Side-chain swaps in a minibinder against a Nonomuraea anti-sigma factor antagonist

The target is an anti-sigma factor antagonist from Nonomuraea, possibly a single domain of the full protein. Its binding site spans helices and neighbouring loops, and mixes hydrophobic side chains with charged and polar ones.

Target sequence: MIVRPDGEGTVLLAGELDTLGARVLREHLESWFLRPSGRRLVLDASAVTFMDVAGLRVLVWAHERLGESGGELVLRRPAHPVLRLLDVCGPHGLVIDLD

Starting binder, 81 residues: MMKIIEALFDLLDVLPDELASEVNRVALRYIESRDPEKFRDELERVYEKHISELSEEEREAFEEVLKEVDEEIEEERAARQ

Folding the sequences together gives this model.
């Protein structure tokens, strides 16, 4: 799992968002959340090749964490494995941007 | 299925990584098959295999998932009438 900042407020995700990938992402975002922020965080998921329930859990956690501070999480261009899981499991409040 | 997924979140939050990975694989099969009866059976086997190693919190989280699965099975049965 690769987690890469891609400009202001955007993070690029690549690879497998499974138990290990979810841990990598969570650690990165915990560091990100330490900074002053009241704005959007965009997670670009176009290069995610696999996602399971642990991956979904970390996305929902990030969504809730940003909501607590008045911010917003946007899941941008989710790849097919991500969309398939959200379709089956429900979006759990996640905001999707297909553009 | 949503209630089951929410209970799974709580379970995955408390389990050590190796066991969480095992539960996650079982959950993925359920997501793909949409077969709650098979999911219940597989998850119960994982629970029984590890029950002597589990903390009280871990046991409670496992049992909540099994409860939600049982409720889903009953709701599906009732909906077919």
């Amino acid at each position: 799992m690769i987690v890469r900042p891609d400009g202001e407020g955007t993070v690029l995700l690549a690879g497998e968002l499974d138990t290990l990938g979810a841990r990598v992402l969570r650690e990165h975002l915990e560091s990100w959340f330490l900074r002053p922020s009241g704005r959007r965080l965009v997670l670009d998921a176009s290069a995610v090749t696999f996602m399971d329930v642990a991956g979904l859990r970390v996305l929902v956690w990030a969504h809730e964490r940003l909501g607590e501070s008045g911010g917003e999480l946007v899941l941008r261009r989710p790849a097919h494995p991500v969309l398939r899981l959200l379709d089956v499991c429900g979006p759990h409040g996640l905001v999707i941007d297909l553009d | 299925m949503m209630k089951i997924i929410e209970a799974l979140f709580d379970l995955l939050d408390v389990l050590p990584d190796e066991l969480a990975s095992e539960v996650n694989r079982v959950a993925l099969r359920y997501i793909e098959s949409r077969d709650p009866e098979k999911f219940r059976d597989e998850l119960e086997r994982v629970y029984e295999k590890h029950i002597s190693e589990l903390s009280e919190e871990e046991r409670e989280a496992f049992e909540e998932v099994l409860k939600e699965v049982d409720e889903e099975i009953e709701e599906e049965r009732a909906a077919r009438q």

All structures here are predicted, and every outcome is a computed assessment of the interface rather than a measurement. Each mutant is compared with the parent sequence, meaning the best design up to that point, and all swaps are in the binder.

At the start, binder helix 1 lays I5, F9 and L12 across a largely hydrophobic target surface, while its D13 forms a salt bridge with target R57. Helix 2 adds polar contacts through D17, S21 and N24 and nonpolar ones through L28 and I31.

The first mutant, N24F, replaces an asparagine that hydrogen-bonds to target D52 and the backbone of target V53. Predicted binding is much weaker, and the binder cannot be placed reliably. A phenyl ring makes neither hydrogen bond and is probably too bulky here.

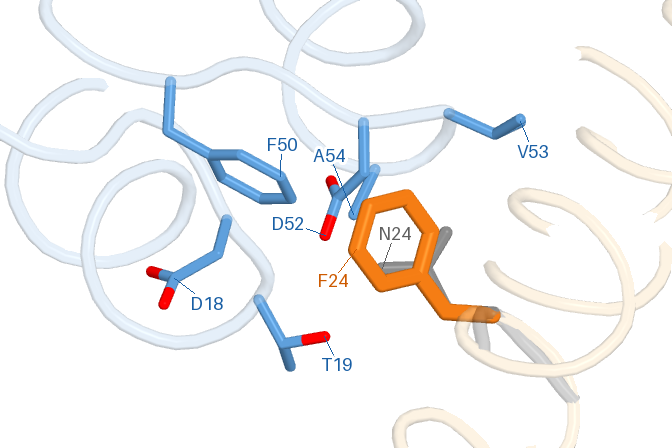
N24F overlaid on the parent pose, with the old side chain gray, the new one orange and target residues, including D52 and V53, blue. Each close-up shows one of several predicted models, with close polar atoms joined by dashes; the discussion ignores those that don't recur across predictions.

I5K puts a charge on a helix 1 position that rests against target C89 and H92. The mutant ranks far lower and has no dependable docking arrangement. Burying lysine against this mostly nonpolar patch is likely to be costly.

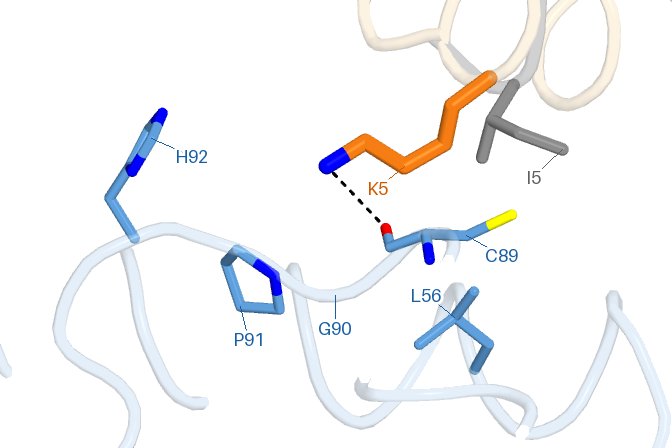
I5K with target L56, C89 and H92.

I5Y/L28M changes the same isoleucine along with a helix 2 leucine that contacts target F50. The predicted effect is neutral. Y5 touches target C89 but not H92, and M28 lies against target D52. Binder L12, S21 and N24 also lose contacts, with target V53, T19 and D52 respectively. This mutant alone cannot separate the two swaps.

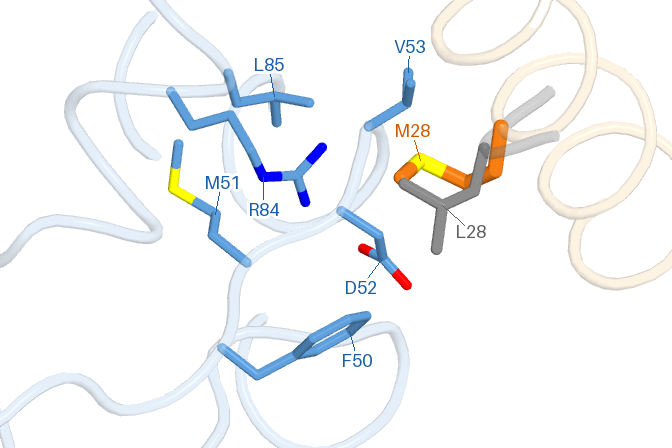
L28M with target F50, D52 and L85.

I31Q alters a helix 2 residue nestled among target L85, V88 and C89. The modelled interface deteriorates, and the binder's position becomes uncertain. A polar amide is presumably a poor match for these hydrophobic neighbours.

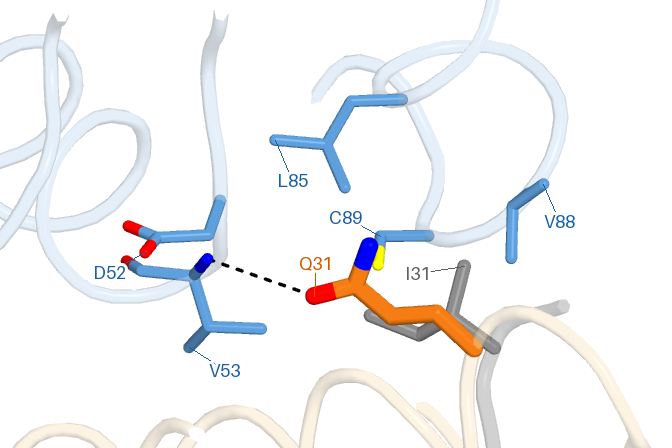
I31Q with target L85, V88 and C89.

I5D/N24S replaces both the isoleucine on target C89 and H92 and the asparagine bonded to target D52 and V53. The mutant ranks lower. D5 makes no lasting contact, while S24 keeps the V53 backbone bond but loses D52. The binder shifts, so that its F9 leaves target V53, L56 and R57 for C89, and its L12 and L15 form backbone hydrogen bonds to R57. Lost hydrophobic packing may explain the decline, though either swap could contribute.

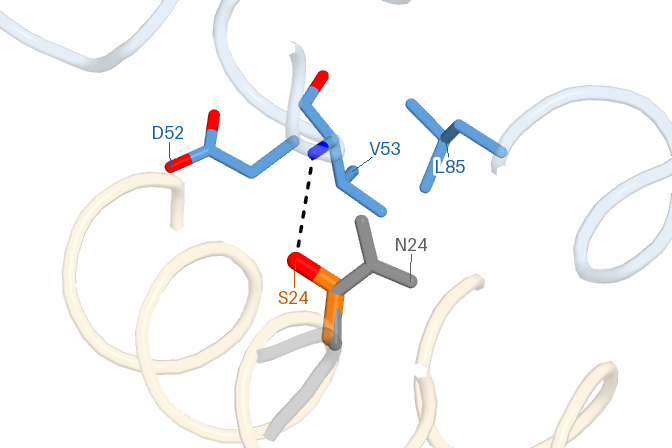
N24S with target D52, V53 and L85, the old binder overlaid on the new pose.

I5M/N24W puts larger, nonpolar side chains at those two sites, beside target C89 and H92 and target D52 and V53. By the model, it is much less likely to bind, and no reliable complex emerges. Tryptophan plausibly repeats the problem of phenylalanine at 24, but the share due to methionine is unknown.

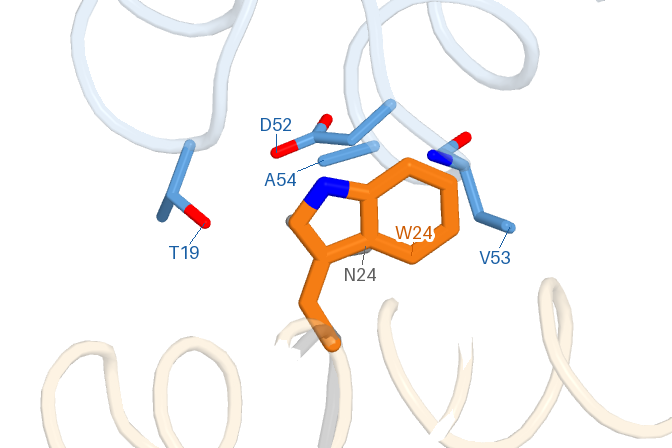
N24W overlaid on the parent pose, with target T19, D52, V53 and A54.

I5L changes only the branching of the side chain facing target C89 and H92. Predicted binding is weaker, and the placement is uncertain. Since leucine is comparably hydrophobic, the shape of isoleucine appears to matter too.

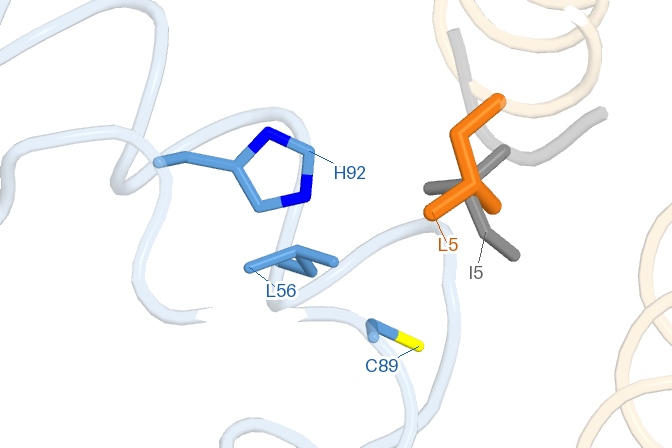
I5L with target L56, C89 and H92.

L28M is next made alone, replacing the leucine against target F50. The modelled interface improves greatly. M28 trades F50 for target D52 and L85, perhaps because its longer, flexible chain fits better between them. This suggests that I5Y cancelled the benefit in the earlier pair. L28M enters the parent sequence.

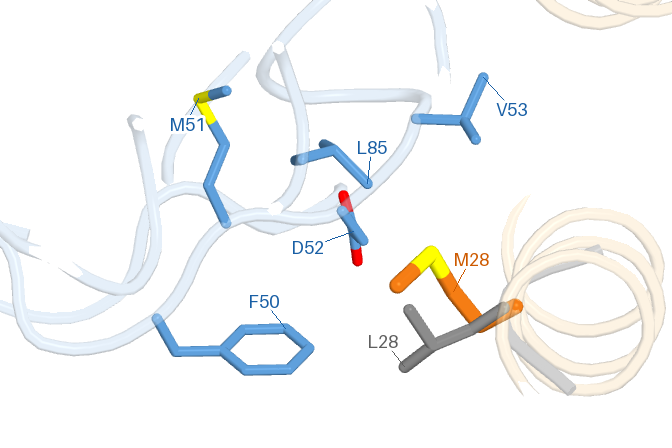
L28M with target F50, D52 and L85.

E64Q removes a charge from helix 4, at a position with no persistent target contact. The ranking is essentially unchanged. Q64 is likewise away from the interface, and the swap is not kept.

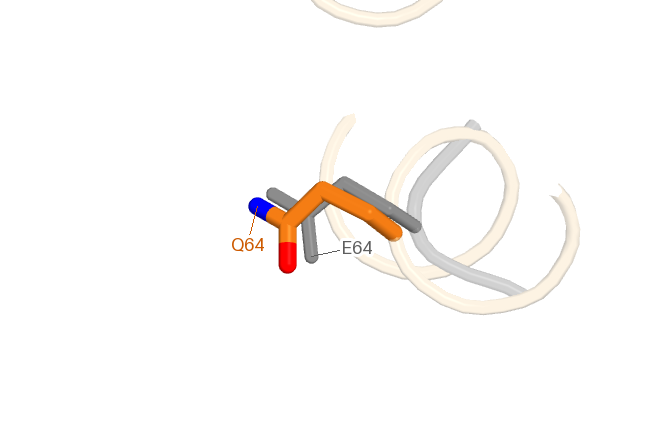
E64Q, with no target residue close enough to draw.

M2R/D17F replaces a methionine against target H92 and an aspartate salt-bridged to target R23. The predicted effect is positive. R2 only grazes H92, whereas F17 lies across target T19, L20 and R23. A ring covering leucine and the aliphatic stem of arginine may be worth more than the salt bridge, although neither swap is tested alone. Both join the parent sequence.

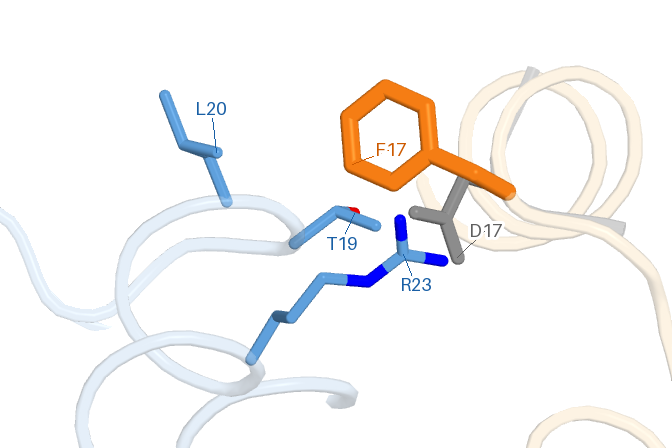
D17F with target T19, L20 and R23.

R2Y/N24M changes the arginine that brushes target H92 and the asparagine, which in this parent bonds to target D52 and the backbone of V53 and A54. The mutant ranks far lower, with no trustworthy placement. Methionine cannot replace those hydrogen bonds, making it the likelier cause, but tyrosine's role is unresolved.

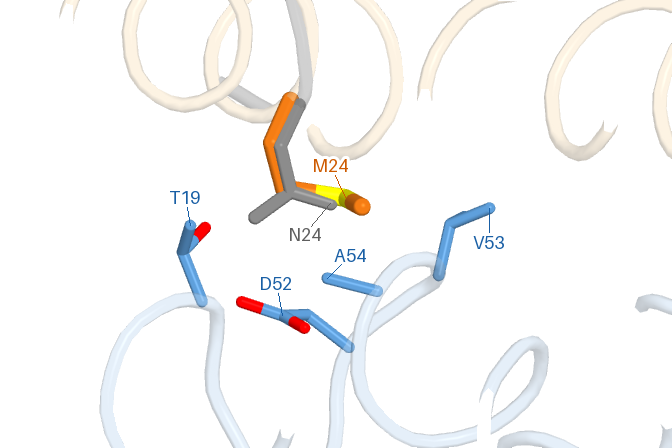
N24M overlaid on the parent pose, with target T19, D52, V53 and A54.

F9K replaces the helix 1 ring surrounded by target V53, L56, R57, V60 and H92. Predicted binding is far weaker, and the model finds no convincing complex. Lysine probably fills this hydrophobic pocket poorly, and it would bring a positive charge near R57.

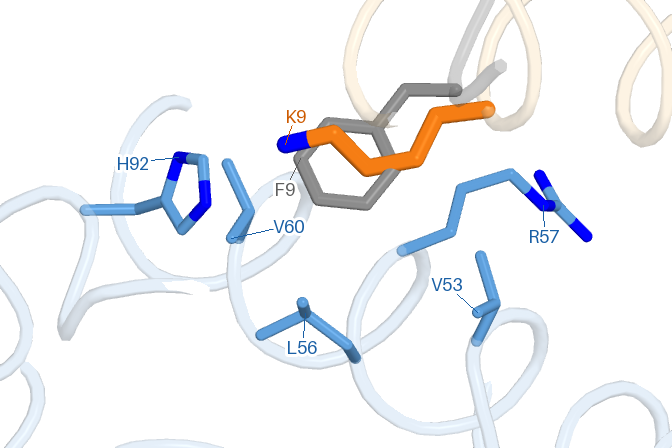
F9K with target V53, L56, R57, V60 and H92.

E32D shortens a helix 2 acid in marginal contact with target R84. The predicted effect is negligible. D32 does form a salt bridge with R84, but an ion pair at the rim may gain little over interacting with water. The parent sequence keeps E32.

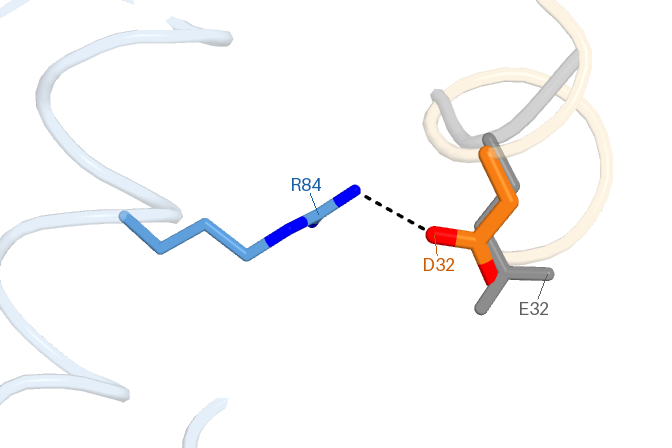
E32D with target R84.

N24D turns the amide bonded to target D52 and the V53 and A54 backbone into a carboxylate of similar size. The modelled interface improves. D24 keeps both backbone bonds and gains a hydrogen bond to target T19, while losing the one to D52, which now presents a like charge nearby. Carboxylates are good acceptors for backbone NH groups, and this advantage may outweigh the repulsion. N24D is carried forward.

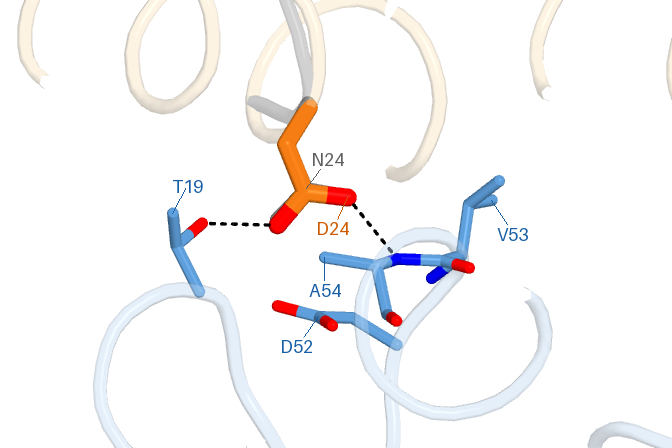
N24D with target T19, D52, V53 and A54.

F17N/D24N replaces the ring on target T19, L20 and R23 and the aspartate bonded to target T19, V53 and A54. The mutant is much less likely to bind, by the model. N17 only skims T19 and R23, and N24 bonds to target D52 and the A54 backbone but not to T19 or V53. Reversing the beneficial N24D probably accounts for part of the drop, and lost aromatic packing may add to it.

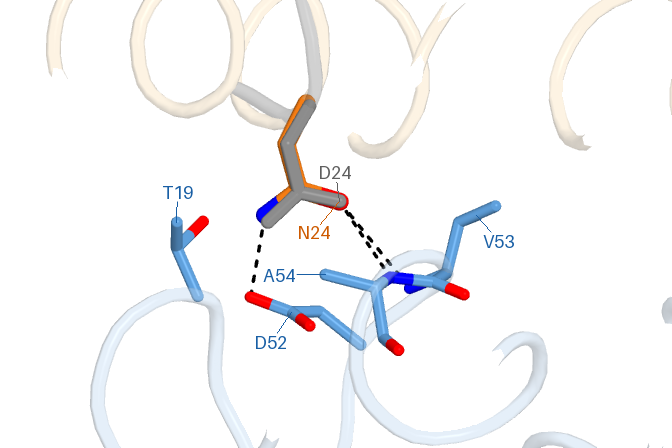
D24N with target T19, D52, V53 and A54.

V26A trims a helix 2 residue that has no stable contact with the target. The mutant ranks level with the parent sequence. A26 makes no such contact either, and valine stays.

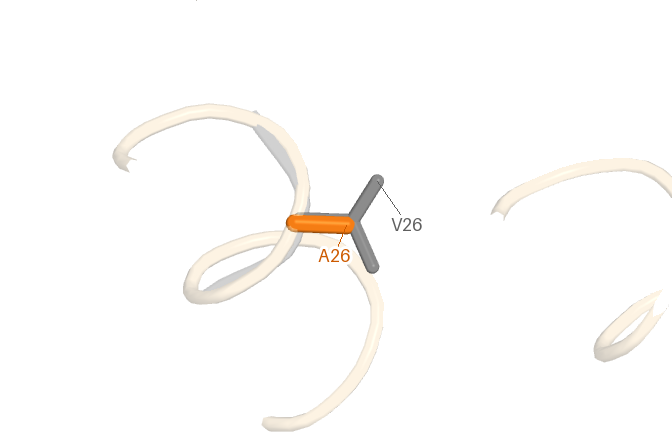
V26A, with no target residue within drawing range.

I51E adds a charge in helix 3, where isoleucine does not engage the target. Predicted binding is about the same. E51 also stays clear of the interface and is not adopted.

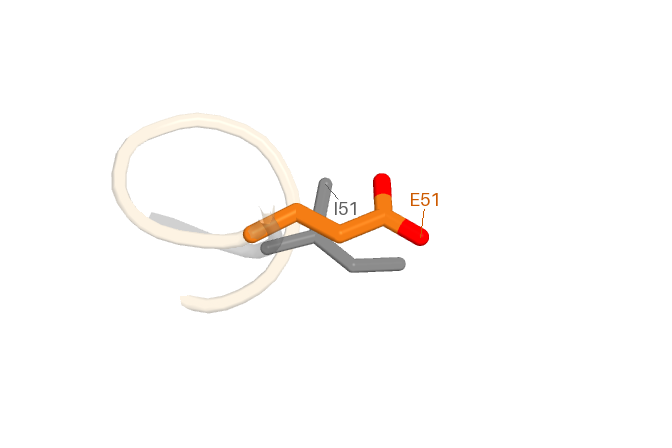
I51E, with no target residue near enough to show.

D24H substitutes an imidazole for the carboxylate that sits by target D52 and bonds to T19 and the V53 and A54 backbone. The modelled interface deteriorates sharply, leaving the binder without a dependable position. Although polar, histidine probably has the wrong size and geometry for these bonds.

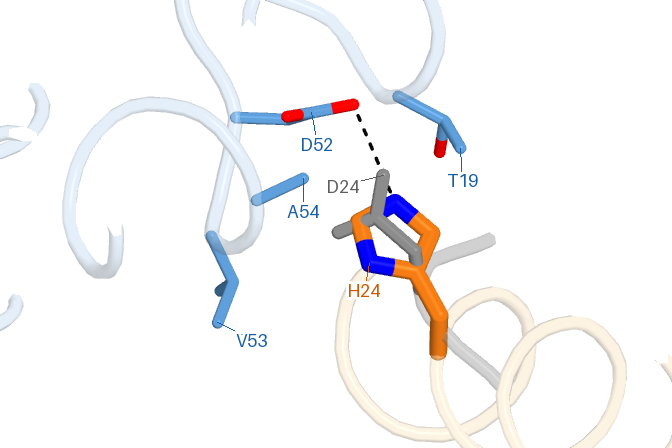
D24H with target T19, D52, V53 and A54.

The best design overall is M2R/D17F/N24D/L28M, which ranks far above the starting binder and has a confidently predicted interface.

Final sequence: MRKIIEALFDLLDVLPFELASEVDRVAMRYIESRDPEKFRDELERVYEKHISELSEEEREAFEEVLKEVDEEIEEERAARQ

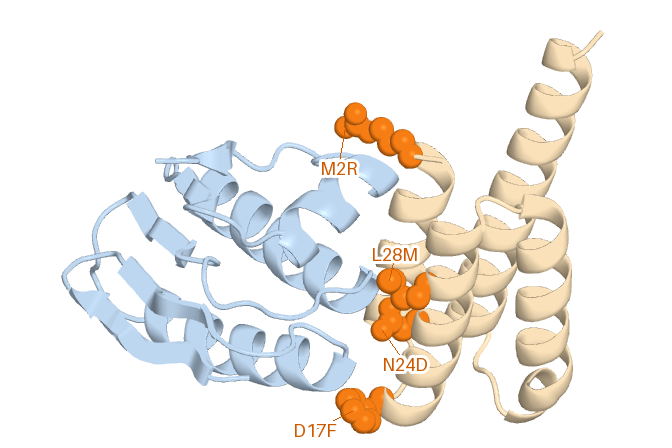
The final complex, with the target pale blue, the binder pale orange and side chains that differ from the start as orange spheres.

Against this target, the predictions favor hydrophobic packing around a compact polar anchor. The anchor is binder position 24, best filled by aspartate hydrogen-bonding to target T19 and the backbone of V53 and A54, even with target D52 close by. Asparagine is second best, and every mutant with a bulky residue there ranks far lower.

Around it, the model favors binder F9 in the pocket formed by target V53, L56, R57, V60 and H92, I5 against target C89 and H92, and I31 among target L85, V88 and C89. Charged or polar swaps at these positions are best avoided, and at position 5 even leucine falls short. Methionine at 28, against target D52 and L85, gives the largest predicted gain from a single swap. Phenylalanine at 17 appears to suit target T19, L20 and R23, though its benefit is seen only together with M2R. The salt bridge from binder D13 to target R57 remains in the final design but is untested, while a new one to target R84 and the swaps away from the interface bring no predicted gain.